The target is a cupin domain-containing protein from Psychrobacter, possibly a single domain of it, with the sequence: MSSDETQHVVIDTYKDANWQQQGNRNICPLFSDGVEHVSLQRIDAGELLFTETIHGGAEILVVAGELIEGKQVYQQDSWIRLPIDINVQIKAGVEGATIYLKTGHLNHVIGLDIQEA

The starting design is an 89-residue minibinder: GFVFRFDVAEVSEDGIRLRFTDEKFLPTVYVDLSIKDGKLAISKVIAQRDKKSKLSRAELREAGLEIADFVERNIDDIYKLYLILLKNN

Predicted complex (target, then binder):
Amino acid sequence: MSSDETQHVVIDTYKDANWQQQGNRNICPLFSDGVEHVSLQRIDAGELLFTETIHGGAEILVVAGELIEGKQVYQQDSWIRLPIDINVQIKAGVEGATIYLKTGHLNHVIGLDIQEA
Amino acid sequence: GFVFRFDVAEVSEDGIRLRFTDEKFLPTVYVDLSIKDGKLAISKVIAQRDKKSKLSRAELREAGLEIADFVERNIDDIYKLYLILLKNN
Repeated sequence: MSSDETQHVVIDTYKDANWQQQGNRNICPLFSDGVEHVSLQRIDAGELLFTETIHGGAEILVVAGELIEGKQVYQQDSWIRLPIDINVQIKAGVEGATIYLKTGHLNHVIGLDIQEA
Repeated sequence: GFVFRFDVAEVSEDGIRLRFTDEKFLPTVYVDLSIKDGKLAISKVIAQRDKKSKLSRAELREAGLEIADFVERNIDDIYKLYLILLKNN
């Protein structure tokens, strides 16, 4: 039962139940402990994934659609890991993208001193 | 388990991209490295799978993490390789 078609249906169900509009994207929060944040996000076509420096790293799974970074295309099921303090120009493709996004998970491991309230 | 082979997919003054493949399970892992504060460091890890692959998303993530760890443990040798390739580019 580890690989069945209902996994994709479950993702679509989360899409409808817990989605919140935030600017030009929809966010479905999955987990947060104040440092680490995990969500599903729908990114409108052509919009940047990150508009600020990623201080605690990022882990991205492309669930639907694709992401584009220059000549690089990240199709569905691409997994991407970014280190701390990285600036990237990743945007959703022409059909938009749905992603799993984890941020902040590297803050503690590498001793990053984060000045947050 | 995985038996990865690697080659250099891209080299420039901005950094180097390593490509790791396993012929049995069919993941592809890319590791981008760039110079940060005078040292070569990982700037991105990408794991993707062939459509024929039976890997789960979790197994693909673990392949990516395993390769990232390998690169970190061998960073000095990779830096030497980078410098050699830059001279010949």

The site centres on a target strand running from Asp77 to Leu82. The binder's fourth strand pairs with it through backbone hydrogen bonds, from Val45 to target Arg81 and from Ala47 to target Trp79. The binder's first helix lies across Trp79 and the neighbouring target residues Glu59 and Leu61. All structures and effects described here come from structure prediction, and no binding was measured.

The first round mutates binder Arg57 to Lys, and predicted affinity falls. In the parent sequence, the best design so far, this helix residue packs against target Leu61 and forms a salt bridge with Asp77. The variant cannot be placed reliably on the target, which suggests that positive charge alone does not replace arginine's longer reach and flat end group.

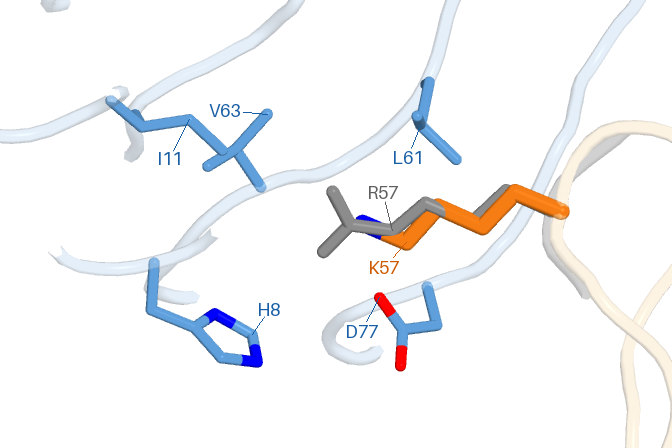
Arg57 to Lys, overlaid on the parent pose near target Leu61 and Asp77, with the old side chain gray, the new one orange and target residues blue. Only one of the repeated predictions is pictured each time, with dashes for its possible hydrogen bonds; only those that persist from model to model count as bonds in the text.

Lys36 to Gly and Arg61 to His together score below the parent sequence, with no dependable binding mode. Binder Lys36 only grazes the target, whereas Arg61 rests on target Glu59 and Trp79 and pairs with the Glu59 carboxylate. A shorter, mostly neutral histidine would struggle to keep that bridge, although the glycine may also weaken the binder's third strand.

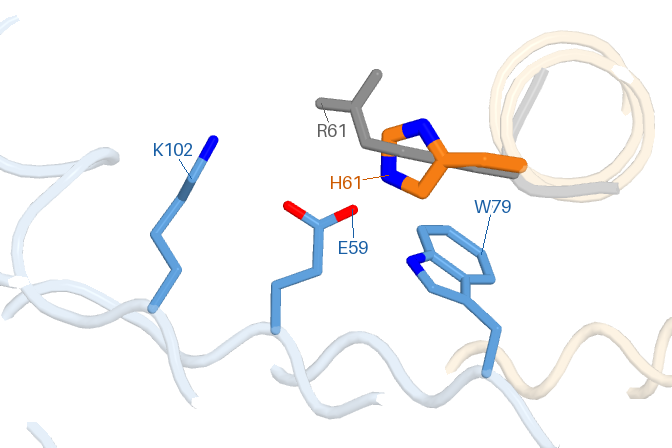
Arg61 to His, overlaid on the parent pose beside target Glu59, Trp79 and Lys102.

Mutating Ile46 to Trp and Gln48 to Val gives a predicted loss. On the pairing strand, binder Ile46 packs against target Tyr74, and Gln48 hydrogen-bonds to Gln75 and Ser78. Tryptophan may be too bulky and valine cannot make those bonds, but the uncertain model leaves either explanation open.

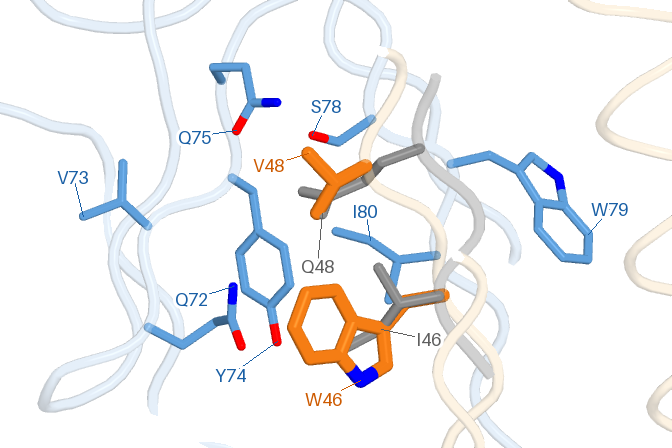
Ile46 to Trp and Gln48 to Val, overlaid on the parent pose near target Tyr74, Gln75 and Ser78.

Lys44 to Arg with Leu60 to Phe leaves predicted affinity essentially unchanged. Arginine keeps the salt bridge to target Glu69 and the packing on Leu82, but gives up lysine's contacts with Tyr74 and Ile80. The phenylalanine reaches target Trp79, while the binder shifts and its Gln48 stops packing against Ser78. These changes may offset one another, and neither mutation is kept.

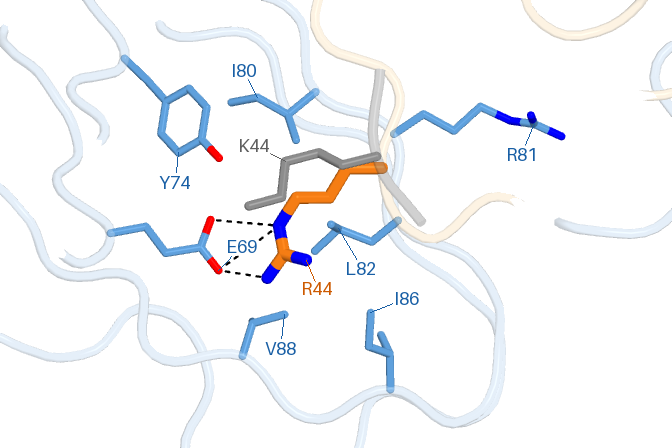
Lys44 to Arg among target Glu69, Tyr74, Ile80 and Leu82.

Ile42 to Val is likewise neutral in the prediction. Both side chains merely brush target Pro83, so removing one carbon plausibly matters little. A new hydrogen bond from binder Gln48 to the backbone of target Val73 brings no evident benefit, and the parent sequence stands.

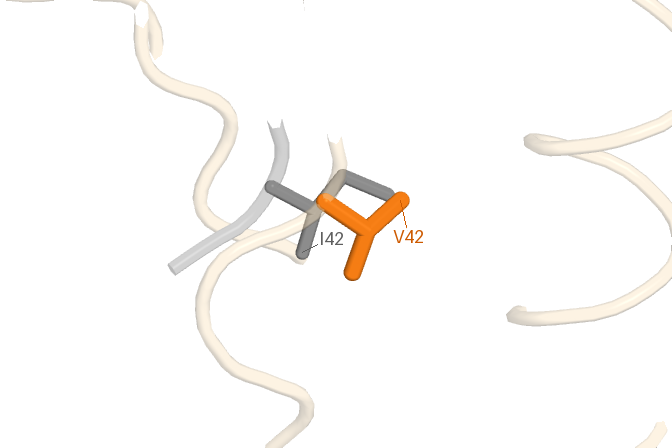
Ile42 to Val, with no target residue near enough to be drawn.

The combination of Lys44 to Leu and Ala47 to Arg is predicted to destabilize the complex, and no convincing arrangement emerges. Leucine cannot supply lysine's polar bonds to target Glu69 and Tyr74. Binder Ala47 sits against target Trp79 where the backbones pair, so arginine may also crowd the strands.

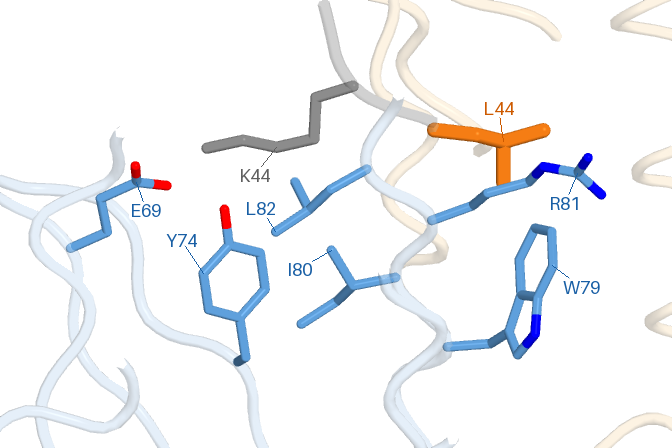
Lys44 to Leu, overlaid on the parent pose near target Glu69, Tyr74 and Ile80.

For Lys44 to Glu alone, the predicted effect is negative, again without a trustworthy model. The mutation puts an acid where lysine paired with target Glu69, probably turning attraction into repulsion. This fits the tolerance of the earlier arginine variant and points to a preference for positive charge.

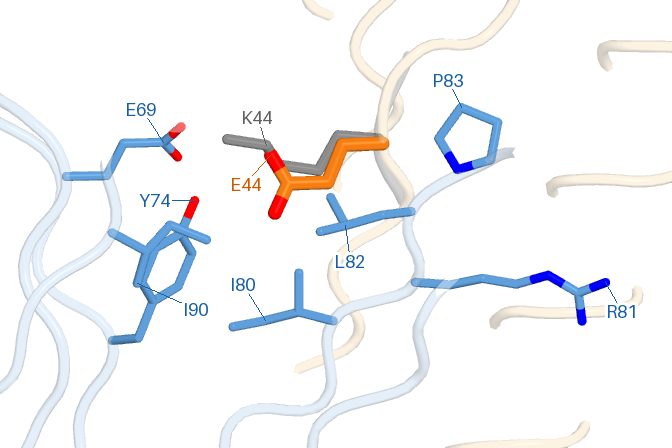
Lys44 to Glu, overlaid on the parent pose near target Glu69, Tyr74 and Leu82.

Gly64 to Asp lowers predicted affinity and leaves the binder's placement unresolved. This helix glycine makes only glancing contact with target Trp79. Having no side chain, it may let the helix approach the ring closely, where a carboxylate would be cramped and poorly solvated.

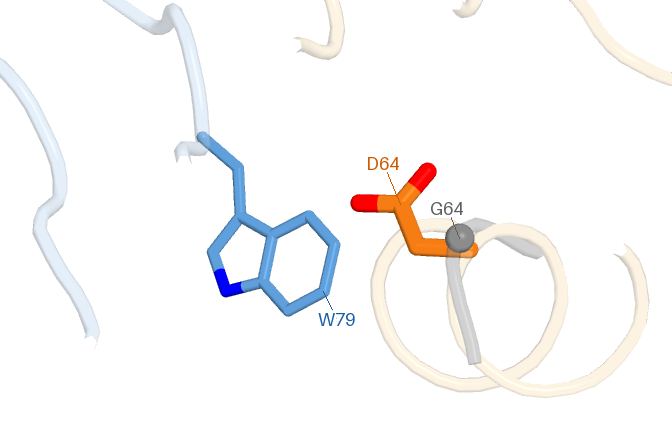
Gly64 to Asp, overlaid on the parent pose beside target Trp79.

Gly64 to Tyr, paired with Leu65 to Val, also scores below the parent sequence and yields no reliable complex. Binder Leu65 packs against target Trp79 and Arg81, which the shorter valine may not reach. The tyrosine result is consistent with limited room at position 64, though the two effects cannot be separated.

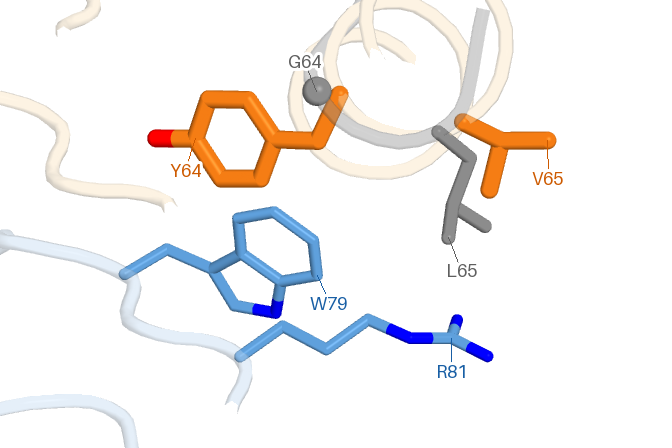
Gly64 to Tyr and Leu65 to Val, overlaid on the parent pose near target Trp79 and Arg81.

Arg57 to Phe produces a large predicted gain. The salt bridge to target Asp77 disappears, and the ring instead packs against both Leu61 and Asp77. Binder Arg61 also acquires a salt bridge with target Asp4. Together with the lysine result, this suggests that a broad, flat side chain covering target Leu61 matters more than charge. The variant becomes the parent sequence.

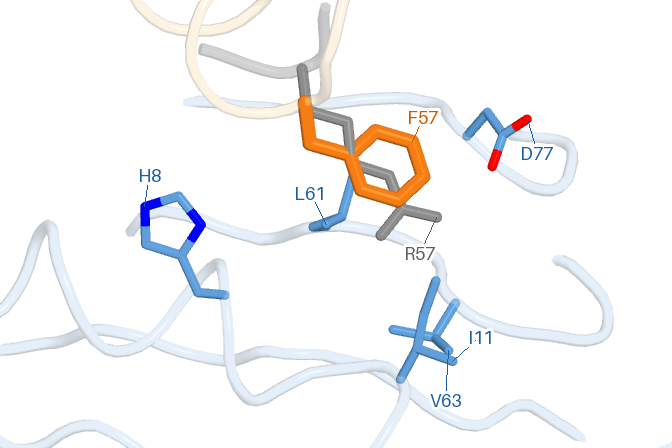
Arg57 to Phe beside target Leu61, Val63 and Asp77.

With Ser34 to Ala and Gln48 to Glu, predicted affinity falls. Binder position 34 has no persistent target contact before or after. At position 48, glutamate still packs against target Ser78 but loses the hydrogen bond that glutamine made to it.

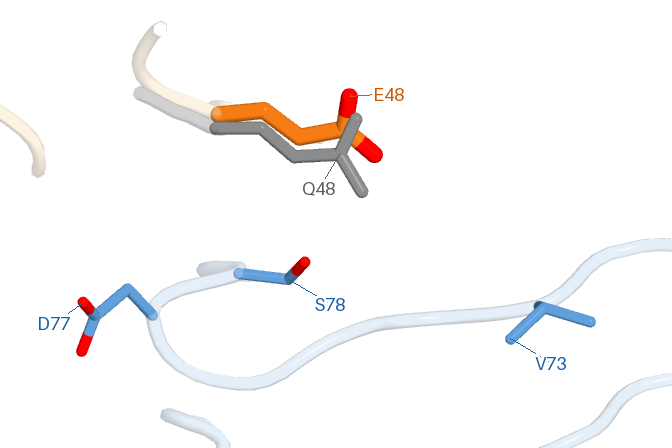
Gln48 to Glu near target Val73, Asp77 and Ser78.

The next round tests Gln48 to Glu by itself, and the result is a predicted loss. The same hydrogen bond to target Ser78 is missing, and this mutation alone suffices to lower the prediction. Glutamate lacks the amide's hydrogen-bond donor and brings negative charge near target Asp77, either of which could be responsible.

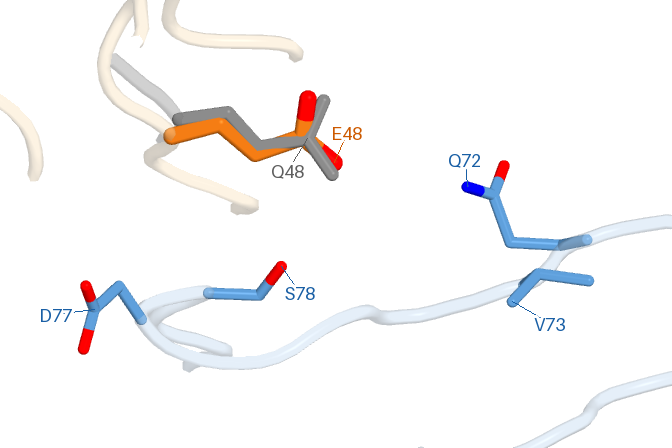
Gln48 to Glu with target Gln72, Val73, Asp77 and Ser78.

Glu23 to Lys and Val45 to Thr are together predicted to stabilize the complex. Threonine is β-branched like valine, and it preserves both the packing on target Trp79 and the backbone bond to Arg81. Binder position 23 lies in a loop with no lasting target contact. The contacts therefore do not explain the gain, and both mutations are carried forward.

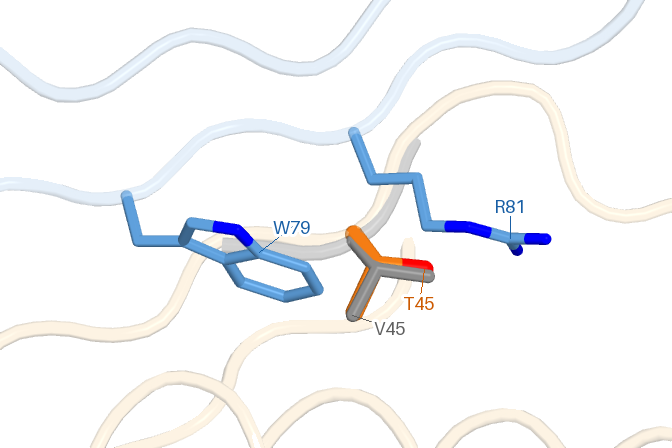
Val45 to Thr beside target Trp79 and Arg81.

The variant carrying Arg5 to Lys and Arg49 to Lys scores above the parent sequence and replaces it. Neither side chain at binder position 5 engages the target steadily, while position 49 exchanges a salt bridge to target Asp77 for simple packing. That bridge appears dispensable, but the source of the gain is unclear.

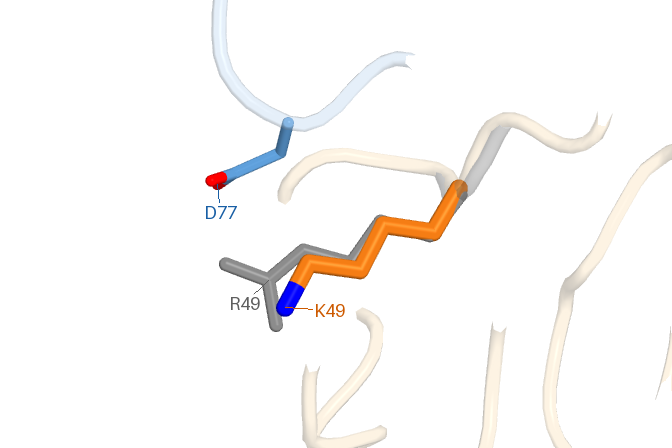
Arg49 to Lys beside target Asp77.

For Pro27 to Val with Gln48 to Glu, the predicted effect is negative. Binder position 27 makes no consistent contact, and glutamate forfeits the hydrogen bonds to target Gln75 and Ser78. New packing of binder Leu60 on target Trp79 does not compensate, in keeping with the earlier glutamate variants.

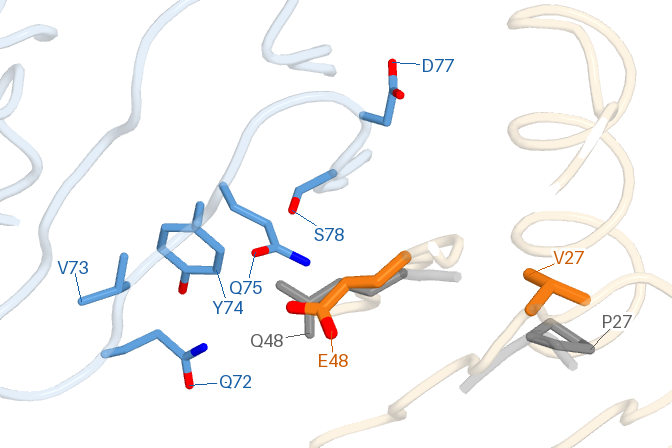
Gln48 to Glu and Pro27 to Val, shown with target Gln75, Asp77 and Ser78.

Phe57 to Tyr and Leu65 to Gln jointly reduce predicted affinity. In the current parent sequence, Phe57 contacts target Gln7, Leu61 and Trp79, but tyrosine retains only Leu61. Gln65 keeps target Trp79 and loses Arg81. Both mutations add polarity where the helix packs, and either may account for the loss.

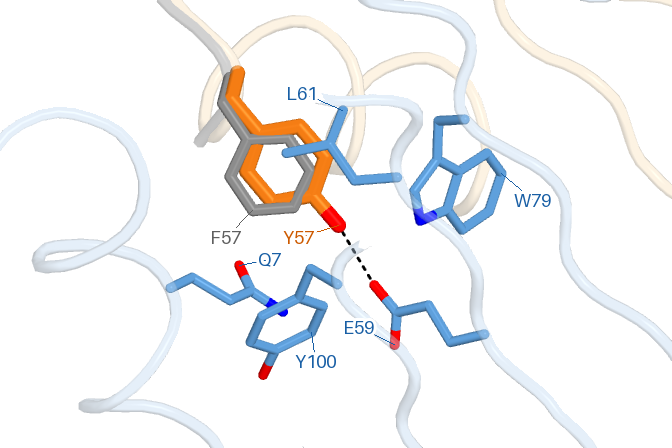
Phe57 to Tyr among target Gln7, Leu61 and Trp79.

Phe57 to Val is predicted to destabilize the complex. Valine touches target Leu61 but reaches neither Gln7 nor Trp79. Binder Lys44 also loses its hydrogen bond to target Tyr74, while Gln48 gains one to the Val73 backbone. Hydrophobicity alone seems insufficient at position 57 without the span of the ring.

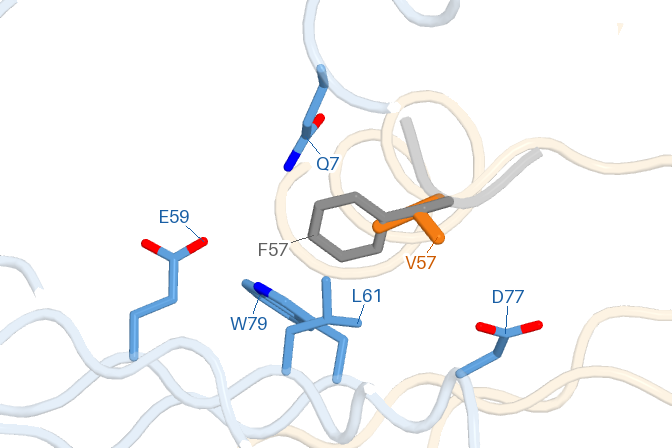
Phe57 to Val among target Gln7, Leu61 and Trp79.

The best design carries Arg5 to Lys, Glu23 to Lys, Val45 to Thr, Arg49 to Lys and Arg57 to Phe. It scores far above the starting design, with a confidently predicted interface, and its sequence is: GFVFKFDVAEVSEDGIRLRFTDKKFLPTVYVDLSIKDGKLAISKTIAQKDKKSKLSFAELREAGLEIADFVERNIDDIYKLYLILLKNN

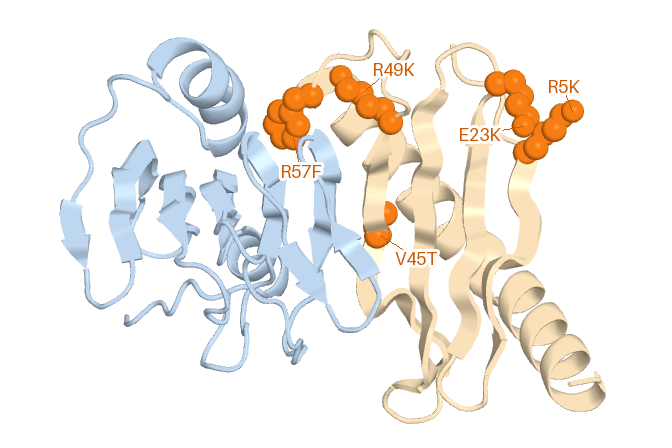
The final complex, with the target pale blue, the binder pale orange and the side chains that differ from the start as orange spheres.

For this target, the predictions favor a binder strand paired with target Trp79 and Arg81, using threonine or valine at position 45 and alanine at 47. Along that strand they favor a long basic side chain at 44 for target Glu69 and glutamine at 48 for Gln75 and Ser78. Binder Ile46 packs on target Tyr74 and Arg17 hydrogen-bonds to Gln72, although neither was tested alone.

On the binder helix, the clearest predicted preference is phenylalanine at 57, spanning target Gln7, Leu61 and Trp79. Glycine at 64 and leucine at 65 complete the cover of Trp79, while arginine at 61 bridges to target Asp4 and Glu59. Salt bridges to target Asp77 appear unnecessary. The predictions argue against acids at binder positions 44, 48 and 64, against lysine or valine at 57, and, less certainly, against added bulk at 46, 47 or 64.